Engineer: The target is bacterial 5-carboxymethyl-2-hydroxymuconate isomerase.

Target sequence: MPHIIVEYTDHLNVDIEKLTIELHHTLCHQPTVTAQAVKTRALPVKATVVGEGKDHDKMIHICLKLLPGRDDNLRKAMAQALCDTARKIAMDEHITISVETAELHAPSYIK

Starting minibinder: NSLFGGDLSPEEQAEANLLYVEFLRQLTAAYNAAKAKAKSPEEKERVVQKANGLQQILDDLFGM

Analyst: Every structure and binding effect we discuss comes from computational prediction rather than measurement.

Engineer: Does M64→L, at the binder's C-terminus, improve, impair or maintain binding?

Analyst: It likely impairs binding, so the starting design remains the incumbent. M64 rests against the target's M1, Y109 and K111. The leucine variant has no reliable pose, leaving the predicted loss unexplained.

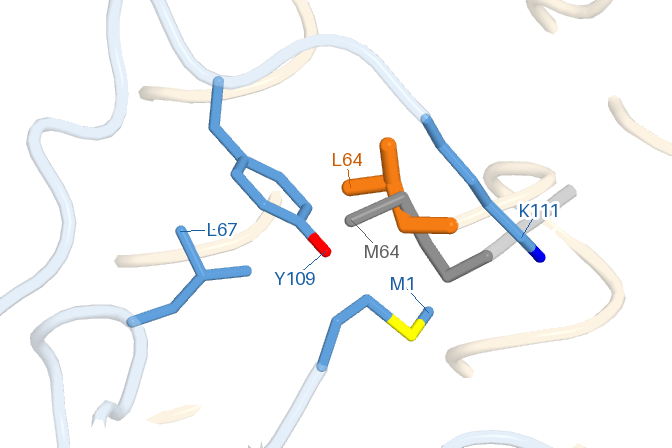
M64→L is shown near target M1, L67, Y109 and K111, with the old side chain gray, the new one orange and target residues blue. The close-ups each come from a single predicted structure, whose polar contacts are dashed; only those that persist from model to model count as bonds in the text.

Engineer: Assume A14→G, N17→K and A51→Q go in together. Is binding predicted to drop?

Analyst: Yes, it's predicted to drop sharply. In the binder's first helix, A14 touches target P107, and N17 hydrogen-bonds to the target backbone at A106 and Y109. A51, in the second helix, only grazes target P31 and T32. Lysine cannot reproduce an amide's bonding pattern, and glycine tends to weaken helices, but the pose is uncertain and no single mutation can be blamed.

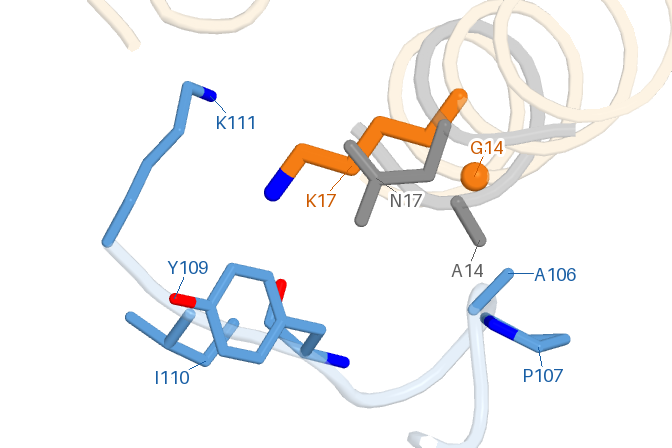
N17→K and A14→G are overlaid on the earlier design's pose, near target A106, P107 and Y109.

Engineer: Classify binding after N32→F: increased, decreased or unchanged?

Analyst: Decreased, by prediction. N32, on the binder's first helix, hydrogen-bonds to target D71. No dependable pose emerges, but a phenyl ring offers a carboxylate no hydrogen-bond donor, which may explain the loss.

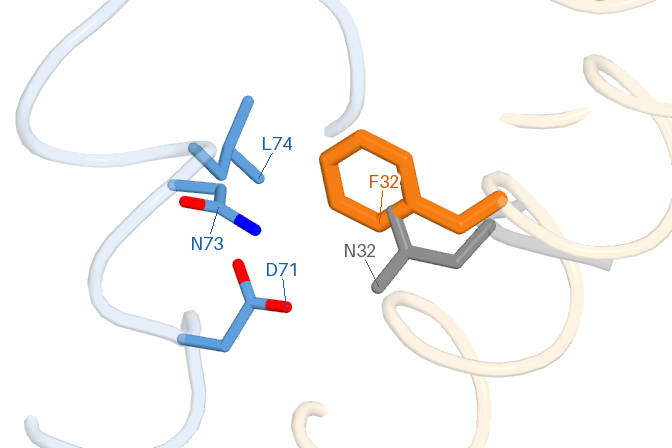
N32→F is shown with target D71, N73 and L74.

Engineer: Do T28→Q, N32→H and N52→V give better affinity than the incumbent has?

Analyst: No, predicted affinity is far poorer. Binder T28 lies against target R70 and D71, beside the bond from N32. On the second helix, N52 hydrogen-bonds to the target backbone at Q30, T32 and V33, which valine's side chain cannot do. That is one plausible cost, though the mutations are not separated and the variant cannot be placed with confidence.

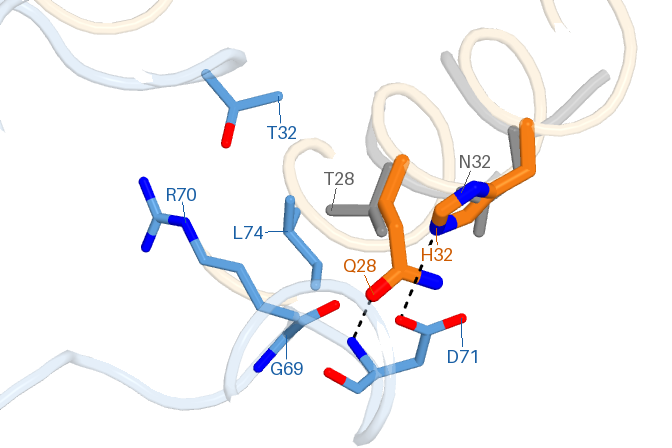
T28→Q and N32→H appear with target G69, R70 and D71.

Engineer: Does A51→L compromise recognition of the target?

Analyst: Yes, modelled recognition suffers. The alanine just brushes the target's P31 and T32. There may be too little room for leucine beside that loop, although without a trustworthy pose, crowding is only a guess.

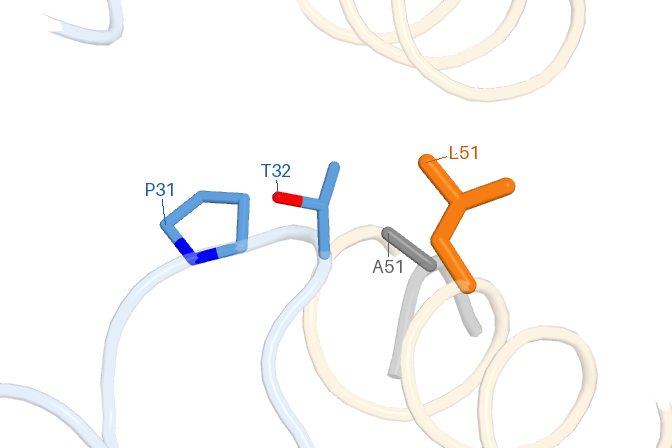
A51→L is shown beside target P31 and T32.

Engineer: Estimate whether L18→Y improves, impairs or maintains binding.

Analyst: It's expected to impair binding. L18, on the first helix, sits against target P107. Tyrosine keeps no lasting contact, and binder A14 loses that proline too. The larger ring seems to fit this small nonpolar patch less well.

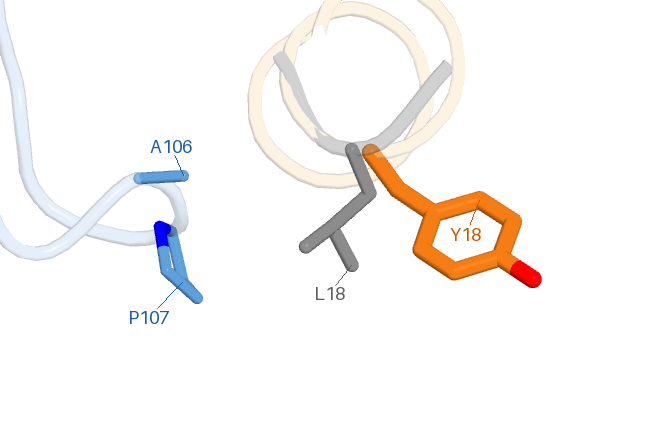
L18→Y is shown with target A106 and P107.

Engineer: Assume Q13→R is introduced. Is binding predicted to drop?

Analyst: No, it's predicted to rise, and R13 is carried forward. On the first helix, Q13 has no consistent contact, whereas the longer arginine just reaches target Y109 and I110. Binder M64 also trades packing against target K111 for a hydrogen bond from its own backbone. These changes may help secure the target's C-terminal end.

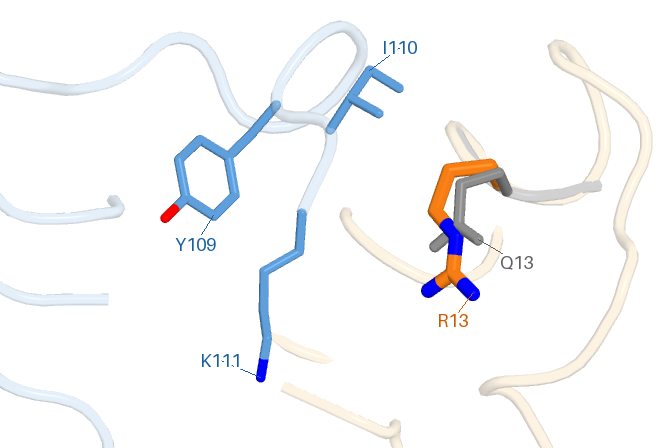
Q13→R appears near target Y109, I110 and K111.

Engineer: Is binding increased, decreased or unchanged by L24→Q?

Analyst: Greatly increased in the prediction, so Q24 joins the incumbent. Both side chains reach from the first helix to lie against target G69 and R70, but glutamine adds a hydrogen bond to R70. Binder T28 gains one to the G69 backbone, and M64 shifts from target M1 to L67. This loop appears to reward a polar partner that preserves the packing.

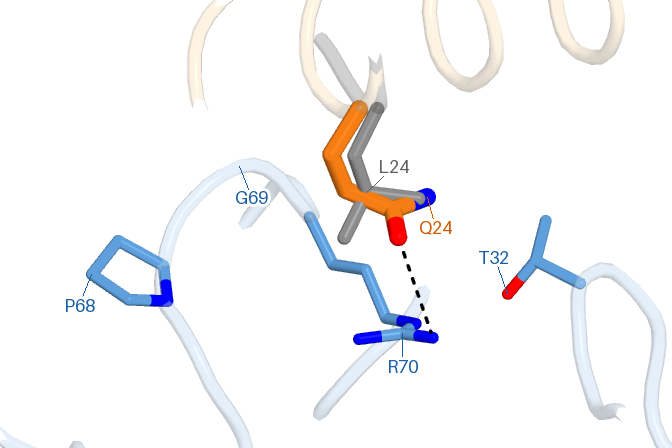
L24→Q is shown with target P68, G69 and R70.

Engineer: Does V21→F give better affinity than the incumbent has?

Analyst: No, computed affinity is poorer. On the first helix, valine touches target P68, and phenylalanine reaches G69 as well. But binder A14 and L18 lose target P107, and N17 loses its bond to Y109. The added bulk probably levers that stretch of helix away.

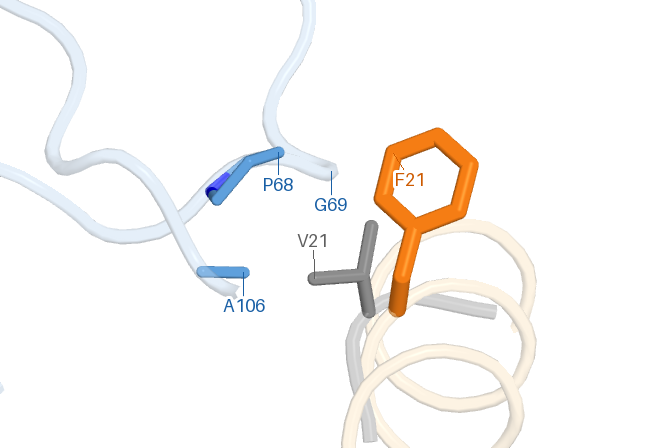
V21→F appears with target P68, G69 and A106.

Engineer: Do Q24→W, R25→T and D59→Q compromise recognition?

Analyst: Yes, severely, according to the prediction. In the incumbent, Q24 bonds to target R70, R25 rests on target G69, and D59, on the second helix, hydrogen-bonds to target T34. This step could disturb the hold on both loops, but it yields no reliable pose to show how.

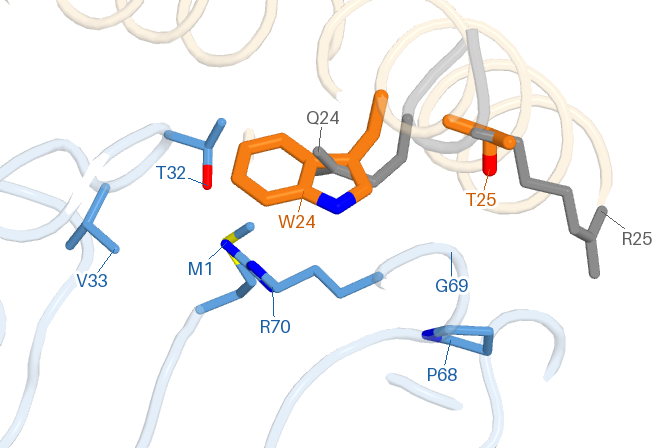
Q24→W and R25→T are shown near target P68, G69 and R70.

Engineer: Would L27→T, Q56→F and D59→Q improve, impair or maintain binding?

Analyst: They're expected to impair it greatly. L27, on the first helix, touches target T32, and the shorter threonine loses that contact. On the second helix, F56 keeps its backbone bond to target T34 and adds packing against T34 and Q36, while Q59 still bonds to T34 and reaches target M1. Binder M64 gains M1 but leaves target L67 and Y109. The new contacts apparently fail to offset the losses, though no mutation is isolated.

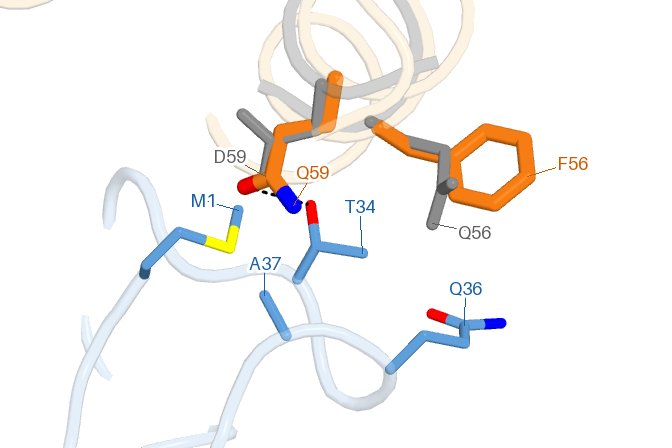
Q56→F and D59→Q appear with target M1, T34 and Q36.

Engineer: Suppose Q24→M goes in. Is binding predicted to drop?

Analyst: Yes, it's predicted to drop steeply. Methionine still lies against target G69 and R70, but the hydrogen bond to R70 disappears. Leucine also fares far worse than glutamine here, which suggests the amide supplies something nonpolar packing cannot.

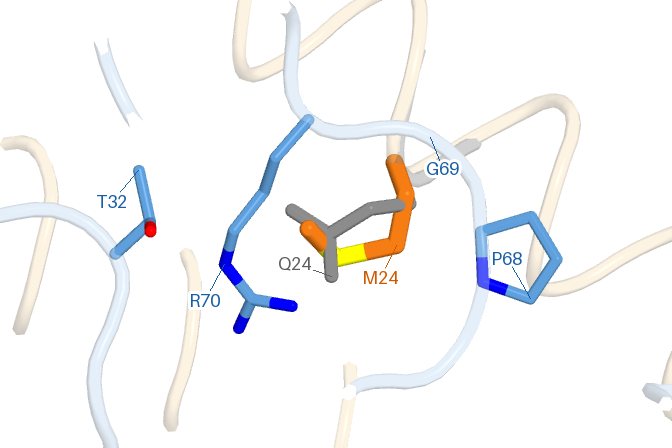
Q24→M is shown beside target P68, G69 and R70.

Engineer: Classify binding with V21→F, N52→V and Q55→E: increased, decreased or unchanged?

Analyst: Strongly decreased, by prediction, with no dependable pose. F21 is already unfavorable alone, and V52 removes the amide that bonds to the target backbone. Q55, on the second helix, contacts target T32 and V33 and bonds through its backbone to T34, so glutamate might partly bury a charge. Each mutation's share is unknown.

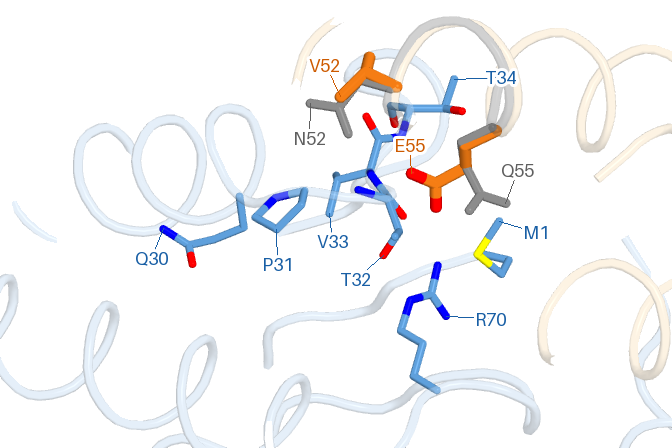
Q55→E and N52→V are overlaid on the earlier design's pose, near target Q30 through T34 and R70.

Engineer: Does N52→S give better affinity than the incumbent has?

Analyst: No, predicted affinity is poorer. Serine keeps the bonds to the target backbone at Q30 and T32, but loses the V33 bond and the packing against P31. One short hydroxyl seems unable to span the loop as asparagine does.

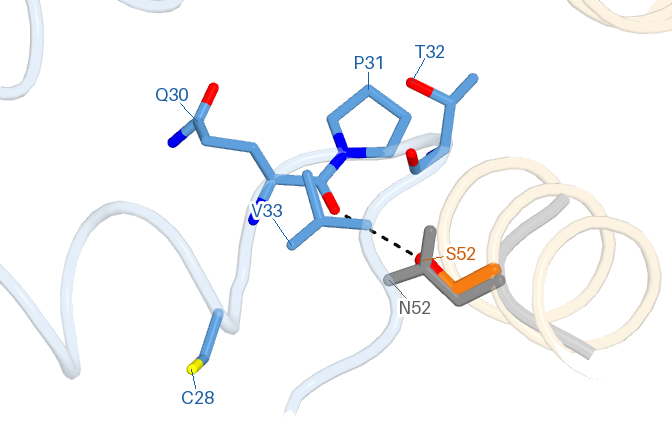
N52→S appears with target Q30, P31, T32 and V33.

Engineer: Do L18→Q, V21→Q and N32→S compromise recognition?

Analyst: Yes, modelled recognition is much worse. Q21 still touches target P68, but Q18 loses P107, and S32 only grazes D71 where asparagine bonds to it. Binder A14 also loses target P107, N17 its bond to Y109, and M64 its contact with L67. New packing by T28 against target L74 and A51 against P31 apparently cannot compensate. This step doesn't separate the mutations' effects.

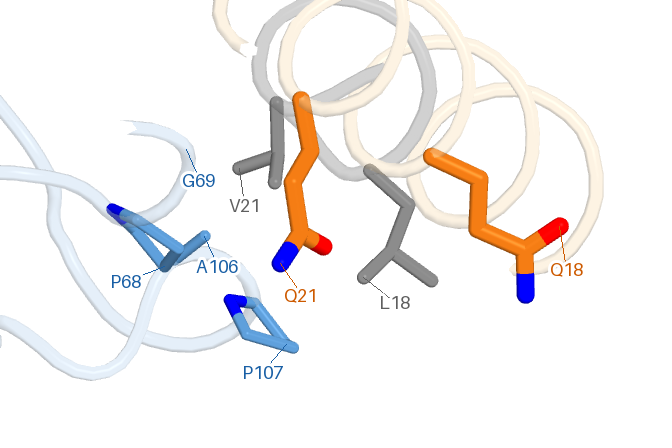
V21→Q and L18→Q are shown with target P68, G69, A106 and P107.

Engineer: Estimate whether A51→S, G63→D and M64→L improve, impair or maintain binding.

Analyst: They're expected to improve it, and all three are kept. Where alanine only brushes target T32, S51 rests against it and hydrogen-bonds to its backbone. In the binder's tail, D63 just grazes target K111, as glycine does. L64 keeps target Y109 and its backbone bond to K111, while exchanging L67 for M1. Binder Y31 also gains contact with target T32, N52 with V33, and Q55 bonds to R70. Serine's small polar group is a plausible contributor, but credit can't be assigned. M64→L alone is unfavorable in the starting design, so it may depend on context or be outweighed here.

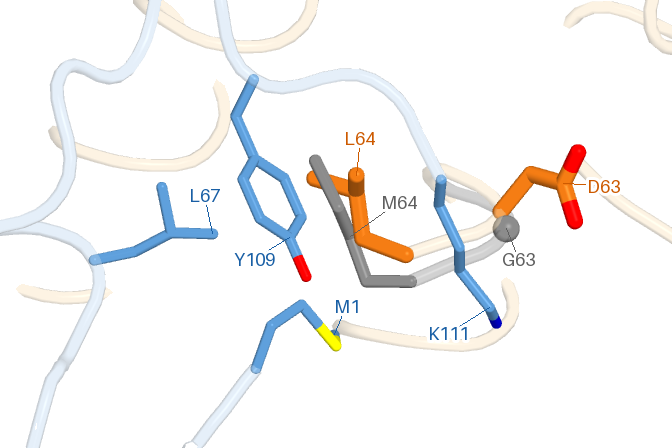
M64→L and G63→D appear near target M1, L67, Y109 and K111.

Engineer: Which design comes out best?

Analyst: The one carrying Q13→R, L24→Q, A51→S, G63→D and M64→L. It's predicted to bind far better than the start, with a confidently modelled interface.

Final sequence: NSLFGGDLSPEERAEANLLYVEFQRQLTAAYNAAKAKAKSPEEKERVVQKSNGLQQILDDLFDL

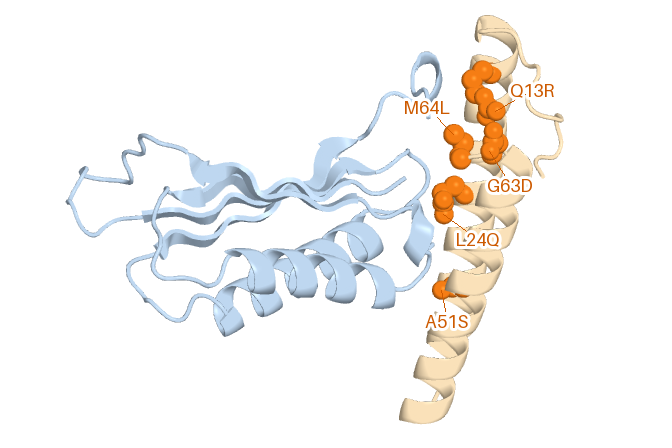
The final complex shows the target in pale blue and the binder in pale orange, with side chains that differ from the start as orange spheres.

Engineer: What does this target want from a binder?

Analyst: The predictions favor hydrogen bonds to its loops, supported by modestly sized nonpolar side chains. On the binder's first helix, that means asparagine at 17 for the target backbone at A106 and Y109, and at 32 for D71. Glutamine is preferred at 24, although in the final model it only packs, and Q55 supplies the bond to target R70. Binder A14 and L18 cover target P107, Y20 meets L67, V21 meets P68, L27 meets T32, and T28 bonds to G69. Arginine is favored at 13.

On the second helix, polar S51, N52, Q55, Q56 and D59 follow the target loop from Q30 to T34, while a nonpolar residue at 64 sits against target M1 and Y109. The predictions disfavor the aromatic rings tried at 18, 21 and 32, leucine at 51, nonpolar side chains at 24, and shortening N52 to serine. Extra contact at one position tends not to pay when it costs established contacts elsewhere.